Designing a minibinder against glycine cleavage system H protein

The target is the glycine cleavage system H protein from Chloropicon, or possibly one domain of it.

Target sequence: MRSKVFTRAQEVLRRVGTRGGEERRVVFTMGVTERGLEDIGEVKAVTFPGKGAEREKGEVVAEVHWEGVVDSSADEMYHSLFRYEGNGLRKLRAPFACTVLELNSKLAANPNGPEILDAEREEGGGWIVQLEARERDLEGALKEGDVLSEEAYEEAKEAEDQLGRQGDAGRLQY

The starting design is a 64-residue minibinder: MPELVPVRIPFDIRDPQGDPVQLTVVFEVPAGADPDEVLAAADEALREFERYLRRYLRRRFRRR

This is the structural model for those sequences.
């Protein structure tokens, strides 16, 4: 099973192959985590800079155009008398220097399809964009903590949830 | 059954990645509600929005 790794921006990277030669390169997909999807509404379109585009770290490799009701506490009320609506452009940015290979054609045809929800699943085809990079750049990002192992990502999620519970408990008391 | 009408309060914020987004708090009041009823509904909706916004901003400012 190929490993999953995570950015600090709620993105999941999944290795799908390697390419040999003088320097080993990795081919991987990039998608949005379940927690990252909590910050956006209905996906209306996905776009990318084009096949073969060279990107430096931090440059856009894909954009998710979204609008509508954002997942929030509005679902927990008995009457649902208030909600949060929004619109925006969720940018996916290169975690390190890379080449853009493909946009997921299933999402291009059906942007709000189940594929965007499947990015973390082991057997999912859920991904937004396919990229290629030097394996040493991925390894370096892991060493520096710019990209997280699955274990580190889950620990970070639990730590974030713990801080939220502490804040809520304090407010409930007084 | 009184007819409900939406009240919309837009906020221009930044998402956890620092990119612009508009979030609108939407709540409903009875048609013809007096100002005190509208303000009470607004206070309730905005308190819940504050909780949401604090969670959202924690993500933006955590270490990267």
């Amino acid at each position: 099973m190929r490993s999953k790794v995570f950015t600090r921006a709620q993105e999941v990277l999944r290795r799908v192959g390697t390419r040999g030669g003088e320097e080993r390169r990795v081919v991987f997909t990039m998608g949005v985590t379940e927690r990252g999807l909590e910050d956006i509404g209905e996906v209306k379109a996905v776009t990318f800079p084009g096949k073969g585009a060279e990107r430096e770290k931090g440059e856009v490799v894909a954009e998710v155009h979204w609008e509508g009701v954002v997942d929030s506490s509005a679902d927990e009320m008995y009457h649902s008398l208030f909600r949060y609506e929004g619109n925006g452009l969720r940018k996916l940015r290169a975690p390190f220097a890379c080449t853009v290979l493909e946009l997921n054609s299933k999402l291009a045809a059906n942007p709000n399809g189940p594929e965007i929800l499947d990015a973390e699943r082991e057997e999912g085809g859920g991904w937004i964009v396919q990229l290629e990079a030097r394996e040493r750049d991925l390894e370096g990002a892991l060493k520096e903590g710019d990209v997280l192992s699955e274990e580190a990502y889950e620990e970070a999620k639990e730590a974030e949830d713990q801080l939220g519970r502490q804040g809520d408990a304090g407010r409930l008391q007084y | 059954m009184p007819e409900l009408v939406p009240v919309r309060i837009p906020f221009d914020i930044r998402d956890p990645q620092g990119d612009p987004v508009q979030l609108t708090v939407v709540f409903e009041v009875p048609a013809g509600a007096d100002p005190d009823e509208v303000l009470a509904a607004a206070d309730e909706a905005l308190r819940e929005f504050e909780r949401y916004l604090r969670r959202y901003l924690r993500r933006r400012f955590r270490r990267r």

The site centers on a target strand that includes Phe82 through Asn87 and pairs with the binder's second strand. The binder's helix lies alongside, reaching target Asp39 and Glu160. All structures and binding outcomes here are computed, not measured. Each variant changes the running best, initially the starting design.

Could p.Phe27Leu with p.Arg51Gln cost the binder some of its grip? No, the predicted grip stays about as before, and neither is kept. On the second strand, Leu27 rests against target Phe82 as phenylalanine did. In the helix, Gln51 removes a positive charge beside target Arg171 but also gives up contact with it. The pose shifts, and gains and losses may cancel.

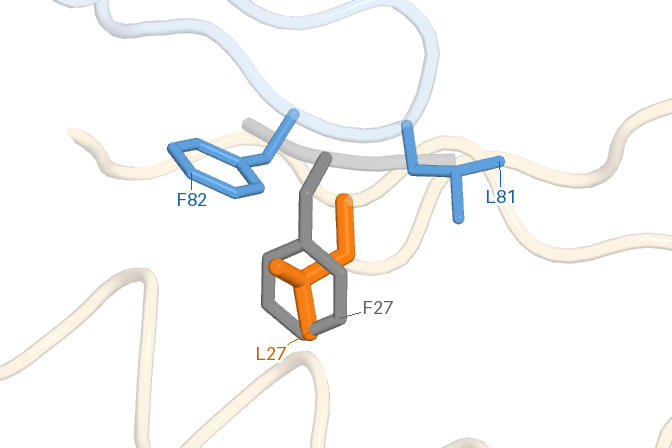
The p.Phe27Leu site near target Leu81 and Phe82, with the old binder laid onto the new pose, the old side chain gray, the new one orange and target residues blue. Dashes in these pictures mark polar contacts in a single prediction; only those that persist from model to model count as bonds in the text.

Suppose p.Thr24Asn and p.Glu48Tyr are introduced. What happens to binding? It is predicted to weaken. Originally, the backbone of strand residue Thr24 pairs with target Glu85, while helix residue Glu48 touches target Phe82 and hydrogen-bonds through its backbone to target Tyr84. The variant cannot be placed reliably, so contacts offer no explanation, though asparagine generally suits strands less than threonine does.

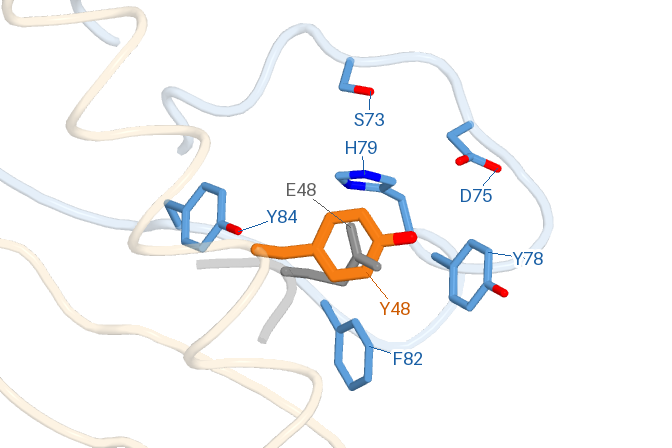
The p.Glu48Tyr site with target Tyr78, His79, Phe82 and Tyr84.

Is the p.Pro16Tyr variant worse at binding than the running best? Yes, it is predicted to be worse. Pro16 sits in a binder loop and only grazes target Asp39, and the tyrosine version has no dependable pose. Proline restricts the backbone, so its value may lie in shaping the turn between the strands.

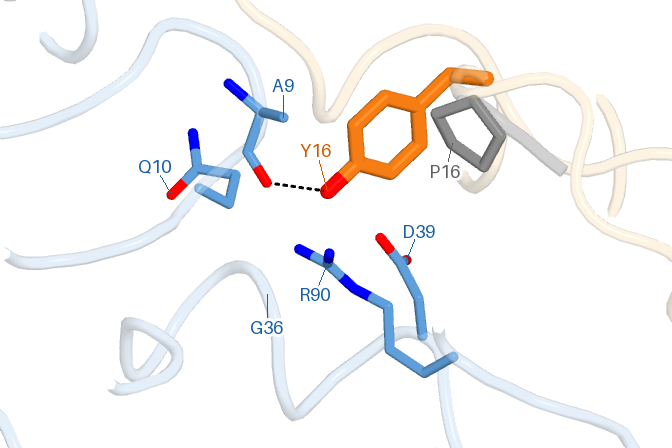
The p.Pro16Tyr site with target Ala9, Asp39 and Arg90.

What happens to binding if we go with p.Leu23His and p.Val25Glu? Predicted binding gets much weaker, and no clear bound arrangement emerges. In the running best's second strand, Leu23 brushes target Trp66 and Val70, and Val25 lies against target Tyr84. Burying polar or charged groups against this largely nonpolar surface is probably costly, though either replacement could be responsible.

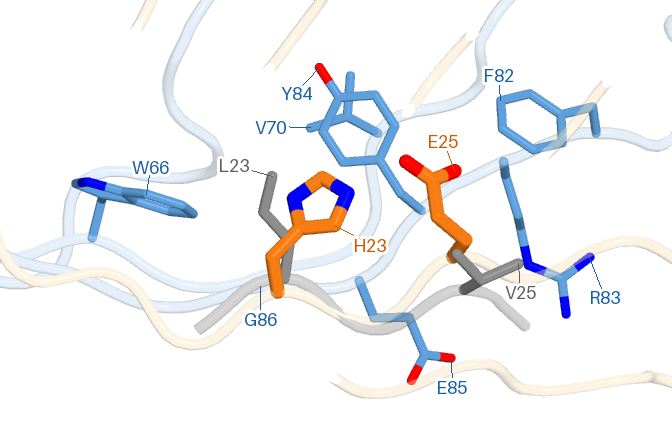
The p.Leu23His and p.Val25Glu sites with target Trp66, Val70 and Tyr84.

Do p.Asp19Tyr and p.Arg62Gln make the association less stable? Yes, the modelled association is far less stable. Asp19, on the second strand, leans on target Lys91 and forms a salt bridge with target Arg93, while Arg62 in the tail pairs with target Glu160. The new pose is uncertain, but neutral side chains cannot preserve either bridge, which may explain the loss.

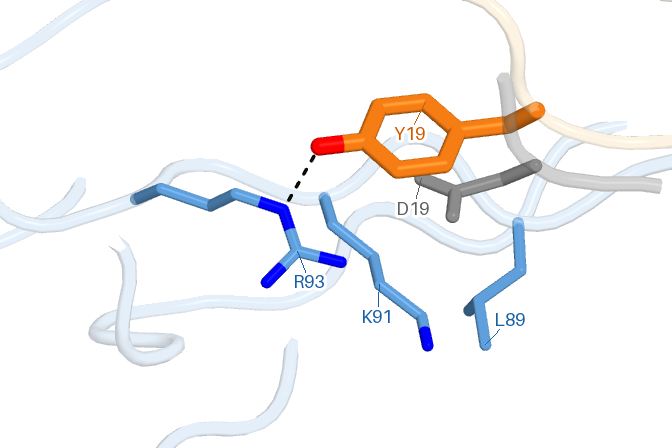
The p.Asp19Tyr site with target Leu89, Lys91 and Arg93.

Say we introduce p.Leu23Trp and p.Phe27Val. What happens to binding? Predicted binding increases, and both are carried forward. Where leucine made only glancing contact, Trp23 presses against target Trp66, Val70, Tyr84, Glu85 and Gly86. Val27 retains just a light touch on target Phe82, and the pose shifts. The broad indole ring plausibly fills space that leucine left open, but its contribution is not isolated.

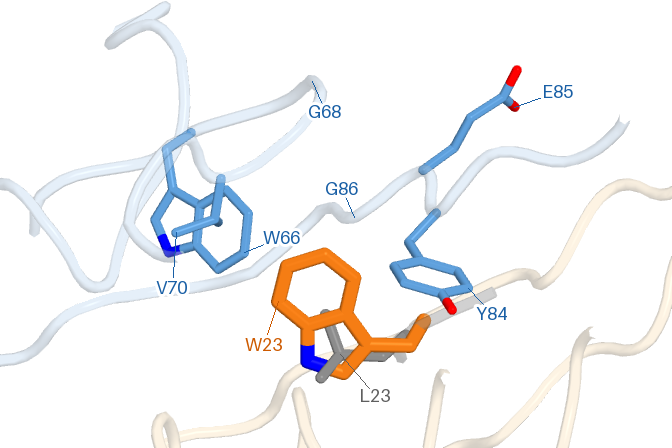
The p.Leu23Trp site with target Trp66, Val70, Tyr84 and Gly86.

Could p.Val26Ile with p.Arg47Ala loosen the binder's grip? Yes, the computed grip loosens. On the strand, Ile26 keeps valine's backbone bond to target Arg83 and its packing against target Arg83 and Glu85. Helix position 47 makes no lasting target contact before or after. A bond from binder Ala45 to target Tyr84 disappears, but the replaced residues' own contacts do not explain the decline.

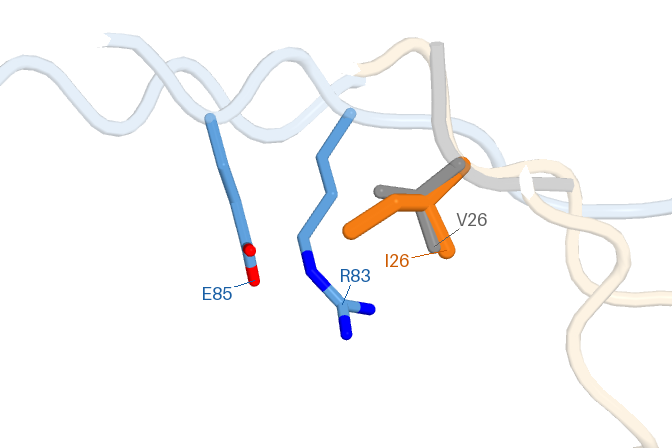
The p.Val26Ile site with target Arg83 and Glu85.

Suppose the binder takes on p.Gln17Glu and p.Glu48His. How does binding respond? It is expected to improve, and both join the running best. Loop residue 17 keeps its backbone bond to target Arg93, and helix residue 48 still lies against target Tyr78 and Phe82. Histidine may suit those rings better than a carboxylate does. Elsewhere, binder Tyr52 and Arg55 gain polar contacts with target Asp39, so the benefit could be indirect.

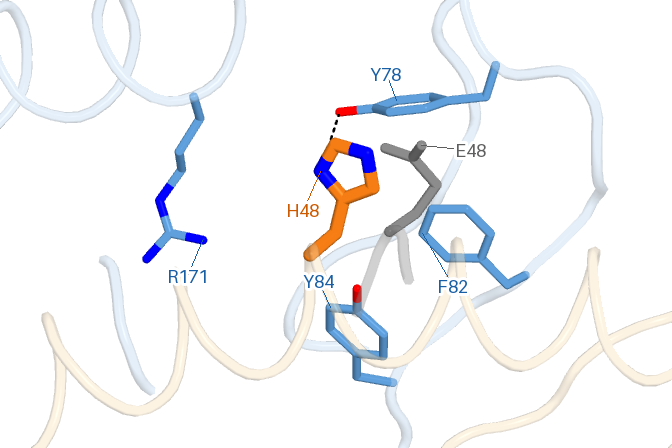
The p.Glu48His site with target Tyr78, Phe82 and Tyr84.

Is the p.Arg60His variant a poorer binder than the running best? No, they are predicted to be comparable, so the running best stands. At the helix's end, Arg60 lies against target Arg90, another positive residue. His60 removes that like-charge pairing, touches target Gly36 and hydrogen-bonds to target Asp39 and Arg90. Rearranged contacts at binder Glu17 and Asp19 may offset this apparently better fit.

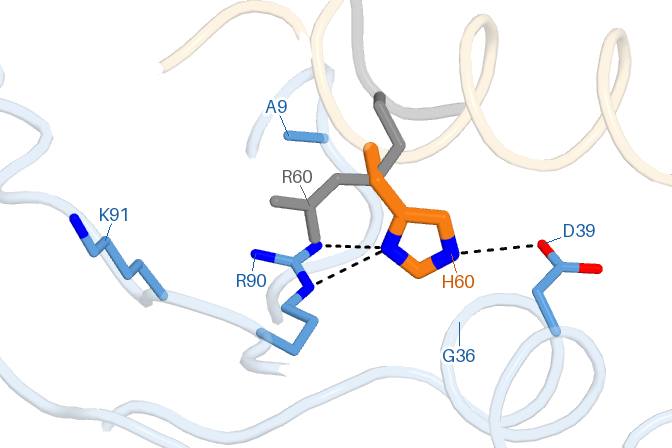
The p.Arg60His site with target Gly36, Asp39 and Arg90.

What happens to binding with p.Tyr56Phe? It improves in the prediction, and the replacement is kept. This helix residue stays against target Asp39 and, without its hydroxyl, also meets target Trp66. As the only replacement it earns the credit, probably because a plain aromatic ring settles more easily beside tryptophan, although salt bridges elsewhere also rearrange.

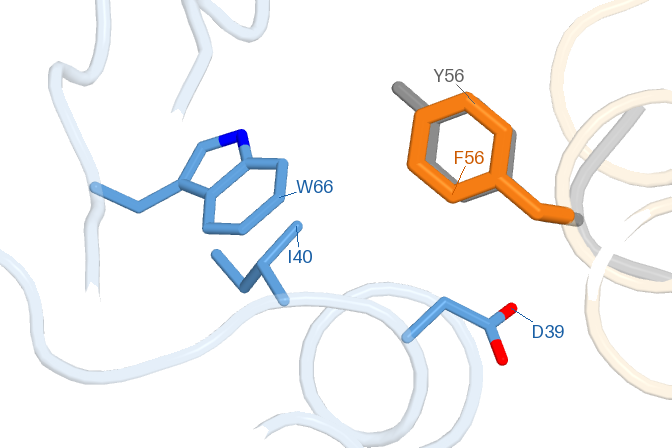
The p.Tyr56Phe site with target Asp39, Ile40 and Trp66.

Do p.Glu17Leu and p.Arg54Glu destabilize the association? Yes, its predicted stability falls. In the loop, Leu17 trades a salt bridge with target Arg93 for packing against target Ala9 and Arg90. In the helix, Glu54 turns a like-charge approach to target Arg171 into a salt bridge. The pose shifts, and the new bridge apparently fails to repay the losses, which include binder Glu44's contact with target Tyr78.

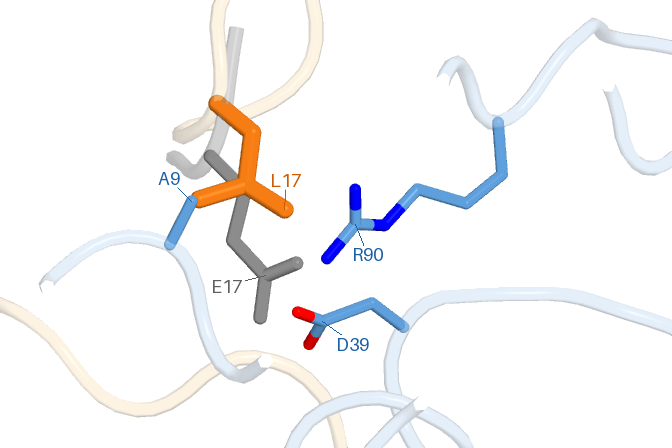
The p.Glu17Leu site with target Ala9, Asp39 and Arg90, the old binder laid onto the new pose.

Say we bring in p.Val26Leu and p.Ala45Lys. What happens to binding? Predicted binding decreases sharply, leaving no trustworthy pose. In the running best, Val26 pairs with target Arg83, and helix residue Ala45 sits against target Phe82 while its backbone bonds to target Tyr84. Lysine may be too large for that spot, and leucine favors strands less than valine, but the effects cannot be separated.

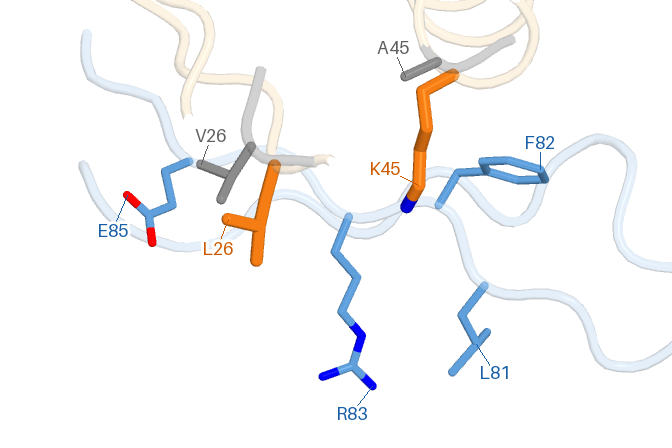
The p.Ala45Lys and p.Val26Leu sites with target Phe82, Arg83 and Glu85.

Could p.Leu46Gln with p.Phe56Leu cost the binder some grip? Yes, the modelled grip loosens greatly. Both are in the helix. Leu56 still touches target Asp39 but no longer reaches target Trp66, consistent with that ring contact mattering. Position 46 has no stable target contact in either form, so glutamine might instead disturb the binder's own packing.

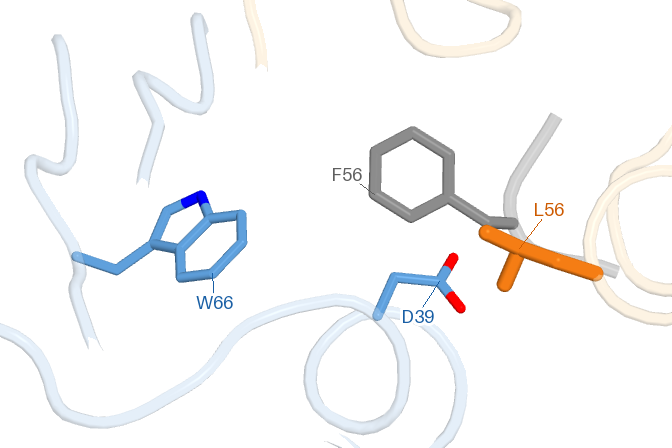
The p.Phe56Leu site with target Asp39 and Trp66.

Suppose p.Arg60His and p.Arg63Leu are introduced together. What becomes of binding? It is predicted to improve, and both are kept. His60 again exchanges a like-charge contact for hydrogen bonds to target Asp39 and Arg90. In the tail, Arg63 skims target Arg8, whereas Leu63 has no regular partner. Binder Asp15 and Glu17 also gain salt bridges to target Lys91. Since His60 alone changed little earlier, the gain may depend on Leu63 or on the Phe56 now present.

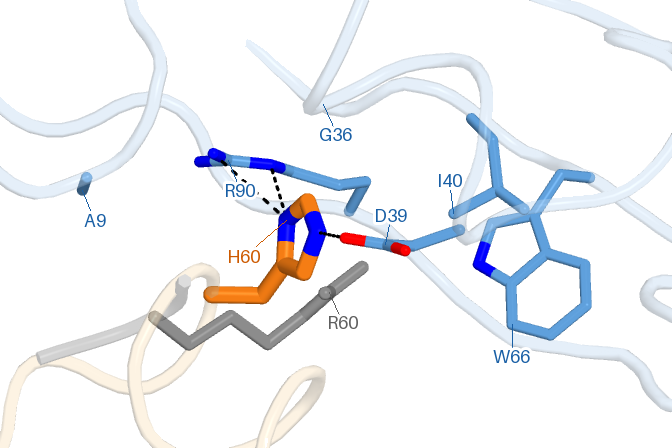
The p.Arg60His site with target Gly36, Asp39, Trp66 and Arg90.

Is the variant with p.Asp19Asn and p.Phe61Ala worse at binding than the running best? Yes, it is computed to be worse. Neutral Asn19 avoids the like charge of target Glu63 but loses aspartate's salt bridge to target Lys91, and binder Asp15 and Glu17 lose their bridges to that lysine too. Tail position 61 has no persistent target contact either way, making the disrupted charge cluster the likelier cause.

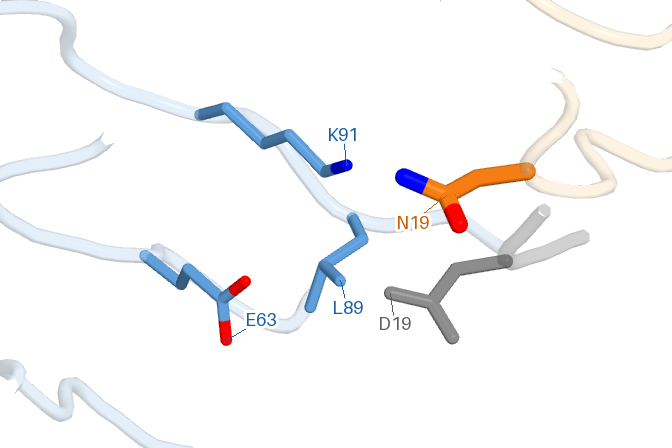
The p.Asp19Asn site with target Glu63, Leu89 and Lys91.

What happens if we go with p.Asp19Asn and p.Tyr52Phe? Predicted binding gets far weaker. Asn19 hydrogen-bonds to target Lys91, but the salt bridges from binder positions 15 and 19 vanish. In the helix, Phe52 lies against target Val70, Asp71 and Tyr84 and lacks tyrosine's hydrogen bond to the backbone of target Asp39. The steeper fall than in the previous variant suggests that this hydroxyl matters, though it is not tested alone.

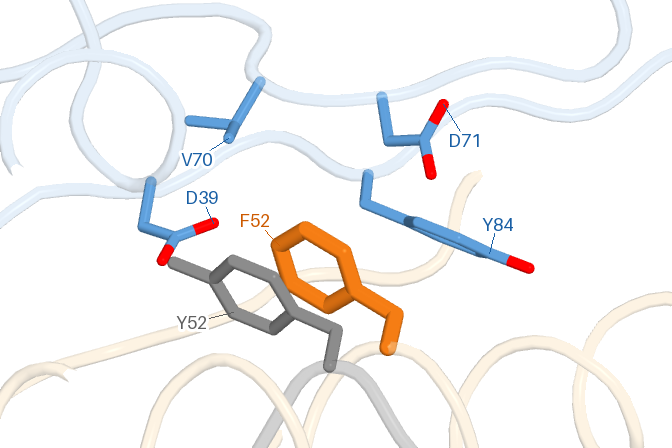
The p.Tyr52Phe site with target Asp39, Val70, Asp71 and Tyr84.

The overall best design carries p.Gln17Glu, p.Leu23Trp, p.Phe27Val, p.Glu48His, p.Tyr56Phe, p.Arg60His and p.Arg63Leu. It is predicted to bind far better than the start, with a confidently modelled interface.

Final sequence: MPELVPVRIPFDIRDPEGDPVQWTVVVEVPAGADPDEVLAAADEALRHFERYLRRFLRRHFRLR

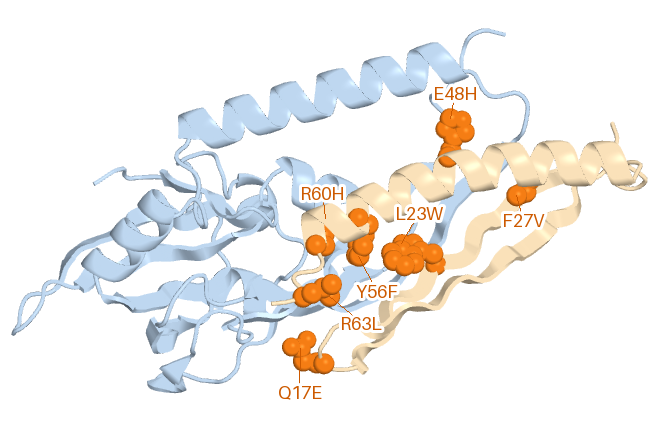
The final complex, with the target pale blue, the binder pale orange and side chains that differ from the start as orange spheres.

What does this target want from a binder? The predictions favor a strand whose positions 22, 24, 26 and 28 pair with the target backbone, with nonpolar side chains between them: valine at 21 and 25, and tryptophan at 23, whose gain comes together with Val27. Along the helix, they favor small Ala45 and ring-bearing His48 beside target Phe82, Phe56 against target Trp66, and Tyr52 bonding to target Asp39. Of the retained replacements, only Phe56 shows a benefit on its own.

Around this core, the predictions favor acidic binder residues at 15, 17 and 19 facing target Lys91 and Arg93, arginines at 55, 58 and 59 facing target Asp39 and Glu160, and His60 beside target Arg90, accompanied by Leu63. Judging mostly from paired replacements, they disfavor polar residues at binder positions 23, 25 and 46, a long charged residue at 45, neutral residues at 19, and loss of Pro16, the hydroxyl at 52 or the ring at 56.